A nanobody against an aldehyde-activating protein

The target is an aldehyde-activating protein from Alphaproteobacteria, possibly just one domain of it. The site is a patch of strands and surrounding loops that mixes hydrophobic and polar side chains.

Target sequence: MLISGQCLCGAVHYRGETEPQFQVKCYCTDCRKSSAAGHAAMMGFAREAIAVSGEVKEFHSRADSGTEVARAFCPICGSGIYSKNAAMPHLIFLRASTLDNPDLFAPQIVVWAARAPSWDPVAKGIQAFSEGPPRG

Starting nanobody: QVQLQESGGGLVQPGGSLRLSCIASGRTDILFGMGWFRQVPGKERTFVSGINLIDDKTYYVNSVKGRFTISRDRAKNTVYLQMNSLKPEDTAVYYCAALDPNKMSYYWGQGTQVTVSS

The predicted pose of the binder on its target:
């Protein structure tokens, strides 16, 4: 699969020829705020398979799990480009909203579904997880 | 809670083969992915191979492509790593990993030693 995308102003762009390992919509508060939307749509790829060009700025934070997350954005136009999660050091998560062909994104699961705002509901027919493992 | 139990490690000569197994138990209905990482003393765990449990697609780090094959038995909640054409650089502790999608982090097994030496 040929993957390409860019920020709003075009200064940051990426490309790769690979398949995504995970395709996720995340409704957690950090993803909502960093995407400036109700959720983040993310495609996980092997880091070595994606070439990112242009200068990004990274914001580093600690998730509720204690894991360090770096979120990269274009410093010129503000577009969120990718995230890196220290618990998954082999993956880079590209923001599907920056794809040149946005229909390549095919979400497989929704995470943090209980935090979905009323104006951005979780779609029917996709497996959704609230925030922790289901209780037995 | 998900528990993972690895088996199949051991000592083998270069060019040899081993098959690792990982049995998942507990709340296995929540798992999105399973796979294998390996760790050499003094270094961080690194990804080896994985399988997406939704679409059964398989993934490999470049250094093992064509030599290792990941597979699963859905009925037994078991994931296998067939390791062929083993090299001394494959020597490591191999950990089974299962992805918890809510935390975007892994459950881990205890590890099984693989040693490739003449």
């Amino acid at each position: 699969m040929l993957i390409s995308g860019q920020c709003l102003c075009g200064a940051v762009h990426y490309r790769g020829e690979t398949e995504p390992q995970f395709q996720v919509k995340c409704y957690c508060t950090d993803c909502r705020k960093s995407s400036a939307a109700g959720h983040a749509a993310m495609m996980g790829f092997a880091r070595e398979a994606i070439a990112v060009s242009g200068e990004v700025k990274e914001f580093h934070s600690r998730a509720d799990s204690g894991t360090e997350v770096a979120r990269a954005f274009c410093p010129i136009c503000g577009s969120g480009i990718y995230s890196k999660n220290a618990a998954m050091p082999h993956l880079i998560f590209l923001r599907a909203s920056t794809l040149d062909n946005p229909d390549l994104f095919a979400p497989q699961i929704v995470v943090w579904a209980a935090r979905a705002p009323s104006w951005d509901p979780v779609a029917k027919g996709i497996q959704a997880f609230s925030e922790g493992p289901p209780r037995g | 809670q998900v528990q993972l139990q690895e088996s199949g490690g051991g000592l083998v000569q270069p060019g040899g083969s081993l098959r690792l197994s990982c049995i998942a138990s507990g709340r296995t209905d929540i798992l999105f992915g399973m796979g294998w990482f390996r760790q050499v003393p003094g270094k961080e765990r690194t990804f080896v191979s994985g399988i997406n449990l939704i679409d059964d697609k398989t993934y490999y780090v470049n250094s093992v492509k064509g030599r290792f094959t990941i597979s699963r038995d859905r009925a037994k909640n078991t994931v296998y790593l067939q390791m062929n054409s083993l090299k001394p650089e494959d020597t490591a502790v191999y950990y089974c990993a299962a992805l918890d999608p809510n935390k975007m982090s892994y459950y881990w097994g205890q590890g099984t030693q693989v040693t490739v030496s003449s």

All structures and binding changes here are computational predictions, not experimental observations. Residues are numbered sequentially along each chain, without an antibody scheme.

At the start, the nanobody's CDR2 lies along target Glu19 to Gln21 and Gln108, while CDR1 reaches target Phe22 and Ile109. CDR3 covers target Phe22, Met88 and Phe129, and the binder's framework residues Phe37 and Phe47 rest against target His90. Each step is compared with the baseline, the best design so far.

We begin with Tyr59 to Trp in CDR2 and Leu99 to Ile in CDR3, a pair that is predicted to boost binding and becomes the baseline. Trp59 gives up a hydrogen bond to the backbone of target Pro20, but its broader ring covers target Glu19 as well as Pro20 and Gln21. Ile99 keeps the leucine's partners, target Phe22 and Met88, and binder Ile54 now meets target Gln108. This step alone cannot apportion the credit.

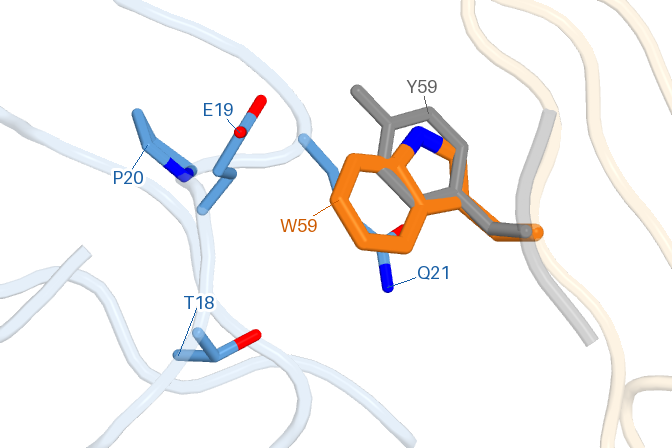
Tyr59 to Trp beside target Glu19, Pro20 and Gln21, with the old side chain gray, the new one orange and target residues blue. These views use one predicted model apiece and draw its polar contacts as dashes; the text goes by what most predictions agree on, which may be fewer bonds.

Ile54 to Ser in CDR2, with Pro101 to Ile in CDR3, is predicted to be strongly deleterious. The original residues lie against target Gln108 and Phe129 respectively, and the mutant cannot be placed reliably. Lost packing or a less rigid CDR3 could be responsible.

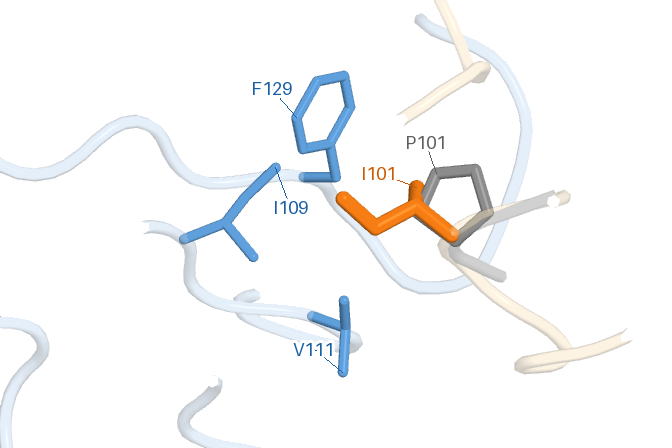
Pro101 to Ile near target Ile109, Val111 and Phe129.

Met104 to Tyr in CDR3 is predicted to diminish binding. The backbone hydrogen bond to target Asn85 survives, but the packing against target Met88 and Phe93 goes. A flexible methionine probably fits where a rigid ring cannot, and it stays in the baseline.

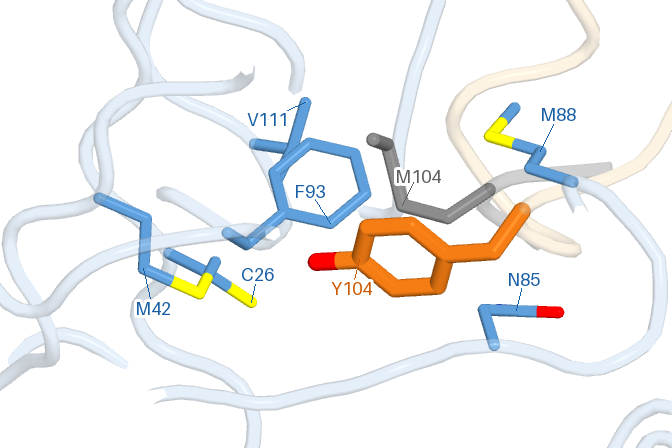
Met104 to Tyr among target Asn85, Met88 and Phe93.

Next come Ser105 to Tyr and Tyr106 to Phe in CDR3, together predicted to diminish binding sharply. Ser105 only grazes target Ala87 and Met88, whereas Tyr106 rests on target Met88 and His90. The mutant yields no trustworthy complex, so added bulk at 105 and the missing hydroxyl at 106 both remain suspects.

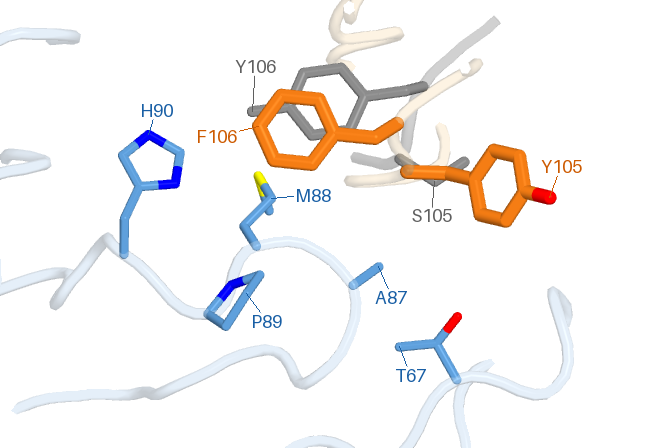
Ser105 to Tyr and Tyr106 to Phe beside target Ala87, Met88 and His90.

Combining Asp55 to Glu in CDR2 with Asn102 to Ser in CDR3 is predicted to be strongly deleterious. Both positions keep their hydrogen bonds, 55 to target Gln108 and 102 through its backbone to target Trp112. However, binder Asn52 loses its bonds to target Gln21 and Gln108, and binder Ile54 comes off Gln108. The longer glutamate may disturb this closely fitted cluster, though a contribution from the serine cannot be excluded.

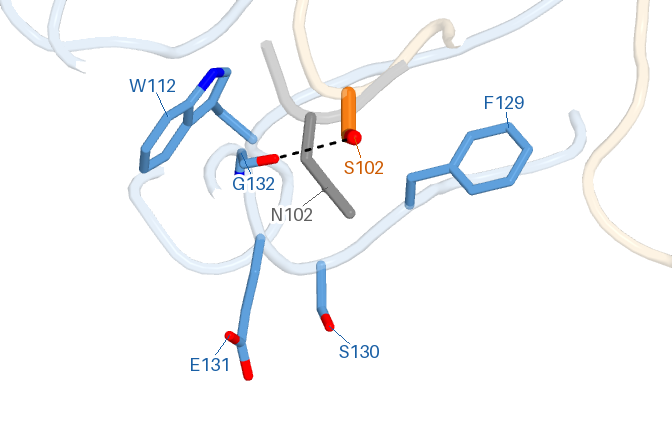
Asn102 to Ser near target Trp112, Phe129 and Glu131.

Ile99 to Leu, which restores the starting residue, is predicted to diminish binding. Both isomers touch target Phe22 and Met88, so the difference presumably lies in finer shape or in how beta branching holds the loop. This isolates a preference for isoleucine when Trp59 is present, and Ile99 stays.

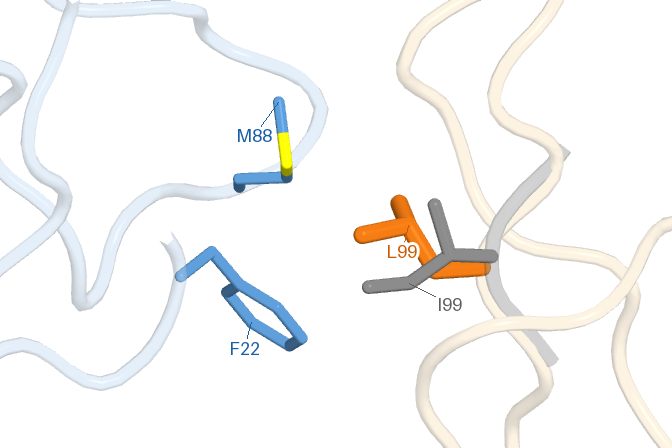
Ile99 to Leu against target Phe22 and Met88.

At the same position, Ile99 to Glu is predicted to be severely deleterious. The model finds no dependable binding arrangement. Burying a carboxylate against target Phe22 and Met88 would strip it of water without offering a countercharge, a likely reason for the loss.

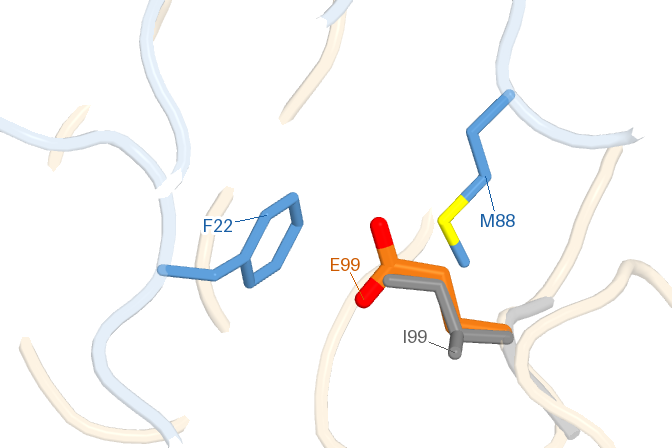
Ile99 to Glu beside target Phe22 and Met88.

In CDR1, Ile30 to Lys with Gly33 to His is predicted to be neutral, and neither is kept. Lys30 lies on target Phe129 as the isoleucine does. Where glycine hardly reaches target Phe22, His33 packs against it and hydrogen-bonds to target Gln21, while binder Met104 loses target Phe93. New contacts need not add up to a net gain.

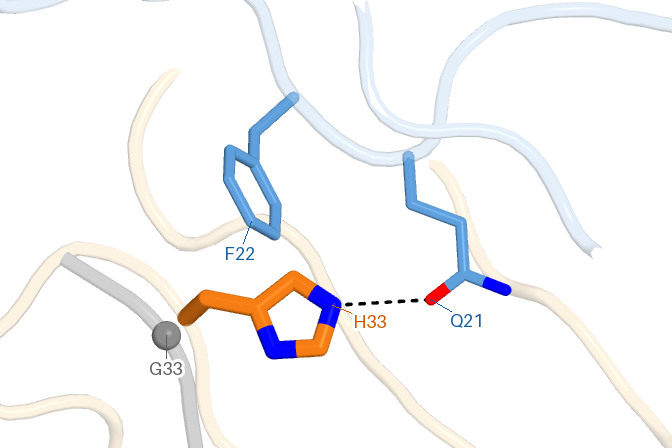
Gly33 to His next to target Gln21 and Phe22.

Tyr106 to Asp is predicted to diminish binding greatly. The ring's packing on target Met88 and His90 gives way to a glancing approach to Ala87 and Met88, and the nanobody shifts on the target. This suggests that the tyrosine is an anchor that a short, charged side chain cannot replace.

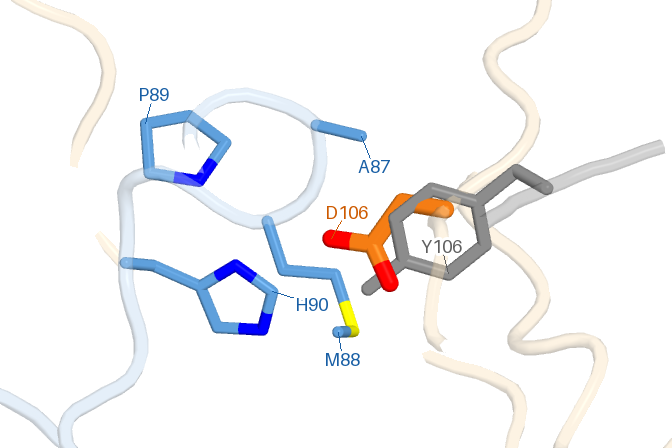
Tyr106 to Asp by target Ala87, Met88 and His90.

Back in CDR1, Phe32 to Trp is predicted to be deleterious. Both rings contact target Phe22 and Ile109, but the indole trades target Phe129 for Val24, and binder Tyr106 picks up target Ala87. The larger ring seems to fit this hydrophobic patch less well.

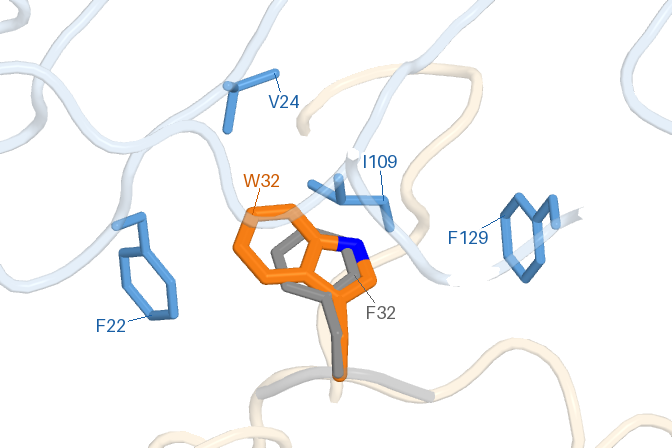
Phe32 to Trp among target Phe22, Val24, Ile109 and Phe129.

For Asn102 to His, the predicted effect is neutral, leaving the baseline unchanged. Histidine retains the backbone hydrogen bond to target Trp112, adds packing on target Phe129 and bonds to the backbone of target Ser130. The cost of desolvating these groups may cancel the gain.

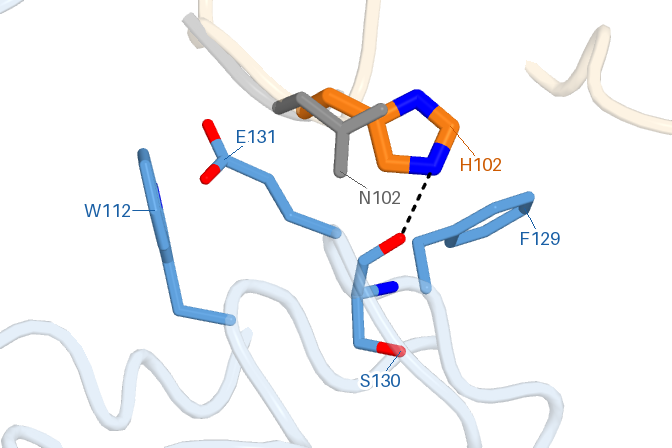
Asn102 to His beside target Trp112, Phe129 and Ser130.

Ile30 to Thr is predicted to be neutral as well, and is not carried forward. Threonine maintains the contact with target Phe129, as lysine does in the earlier pair, so a modest amount of side-chain carbon appears sufficient here.

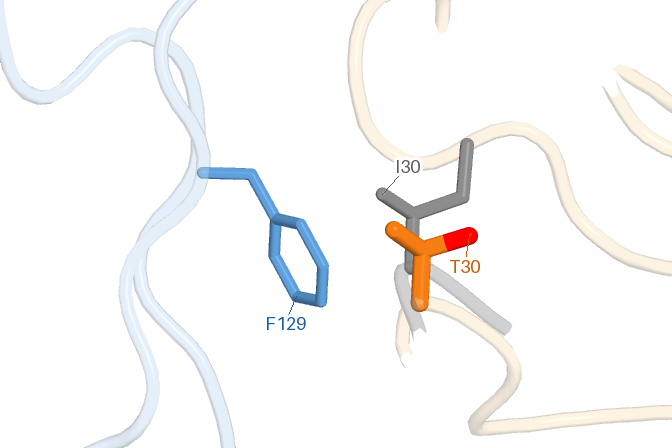
Ile30 to Thr next to target Phe129.

Pairing Ile54 to Val with Ser105 to Ile is predicted to be strongly deleterious. The shorter valine almost loses touch with target Gln108, while Ile105 gains packing on target Ala87. Either could be at fault, since shortening 54 and enlarging 105 each feature in an earlier unfavorable pair.

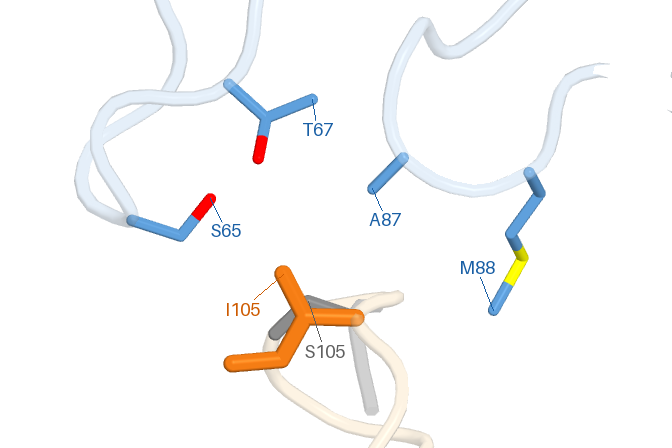
Ser105 to Ile near target Ser65, Thr67, Ala87 and Met88.

Ile54 to Pro, made alone, is predicted to diminish binding sharply. Proline leaves target Gln108 and only brushes target Gln127. Binder Asn52 loses its hydrogen bonds and binder Ile30 leaves target Phe129, although binder Phe32 gains Gln108. Proline's constrained backbone probably reshapes CDR2, on top of the lost packing.

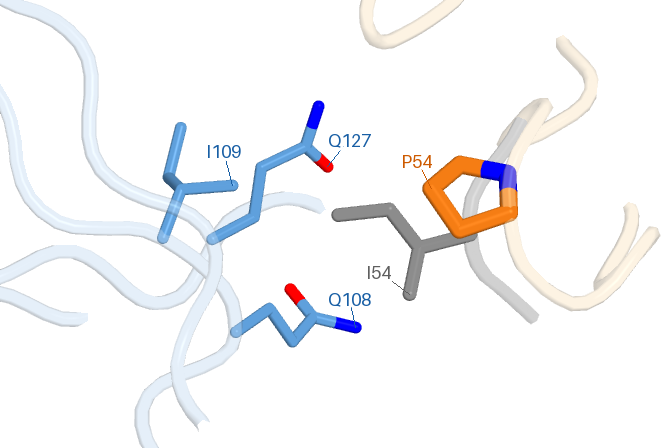
Ile54 to Pro near target Gln108, Ile109 and Gln127.

With Trp59 to Thr and Pro101 to Leu, the predicted effect is strongly deleterious. Thr59 keeps target Gln21 but no longer covers Glu19 and Pro20. Leu101 moves from target Phe129 to Phe22, Met88 and Ile109, and binder Asn102 adds contacts with target Val111 and Trp112. These additions apparently cannot make up for losing the indole, the proline or both.

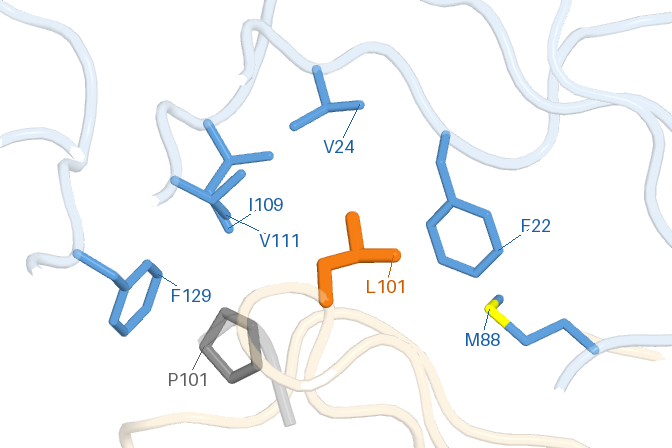
Pro101 to Leu among target Phe22, Met88, Ile109 and Phe129.

Asn52 to Leu in CDR2 is predicted to diminish binding greatly. Asparagine touches target Phe22 and hydrogen-bonds to target Gln108 and the Gln21 backbone. Leucine is similar in size but cannot make those bonds. Binder Asp55 also loses its bond to Gln108, binder Lys57 its salt bridge with target Glu19, and binder Ile30 its contact with target Phe129, suggesting that the amide positions its surroundings.

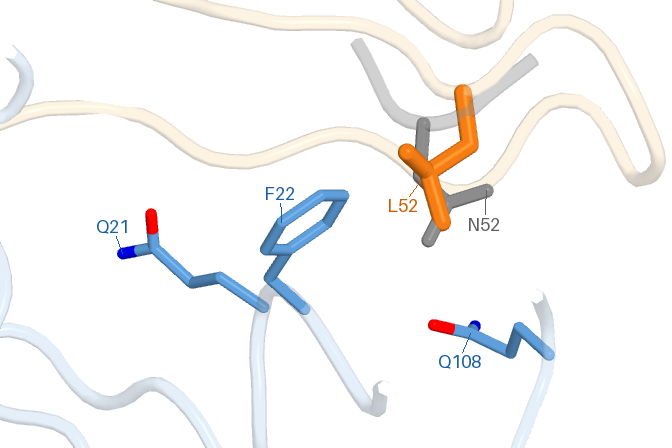
Asn52 to Leu beside target Gln21, Phe22 and Gln108.

Gly33 to Asn is predicted to be beneficial and joins the baseline. Glycine skims target Phe22, asparagine only skims Gln21 and Phe22, and binder Met104 loses target Phe93. The contacts do not explain the gain, which might come from a less flexible CDR1.

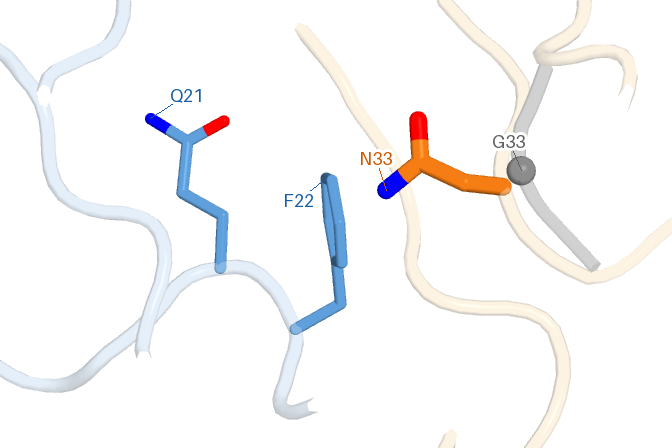
Gly33 to Asn next to target Gln21 and Phe22.

The best design therefore carries Gly33 to Asn, Tyr59 to Trp and Leu99 to Ile. It is predicted to bind better than the start, with a confidently modelled interface.

Final nanobody: QVQLQESGGGLVQPGGSLRLSCIASGRTDILFNMGWFRQVPGKERTFVSGINLIDDKTWYVNSVKGRFTISRDRAKNTVYLQMNSLKPEDTAVYYCAAIDPNKMSYYWGQGTQVTVSS

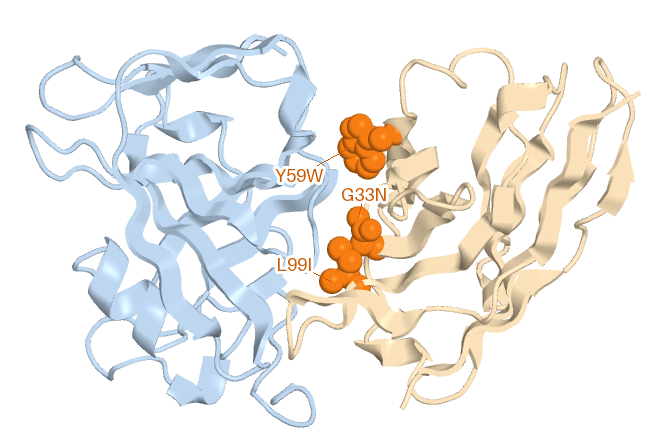
The final complex, with the target pale blue, the binder pale orange and the side chains that differ from the start as orange spheres.

Against this target, the predictions favor closely fitted nonpolar side chains over target Phe22, Met88 and Ile109: in the binder, phenylalanine at 32, isoleucine at 99 and methionine at 104, whose contact with target Phe93 seems dispensable. Binder Tyr106 supplies a ring against target Met88 and His90. On the polar side, they favor binder Asn52 bridging target Gln21 and Gln108, supported by binder Ile54 and Asp55, with binder Lys57 facing target Glu19. Asparagine is preferred at binder position 33, while 30 and 102 tolerate some variation. Binder Trp59, Pro101 and Ser105 look worth keeping, although, as with Asp55, the evidence comes only from paired mutations.

The predictions argue against acidic residues at binder positions 99 and 106, bulkier side chains at 32 and 104, proline at 54, and any change that breaks the CDR2 hydrogen bonds around target Gln108.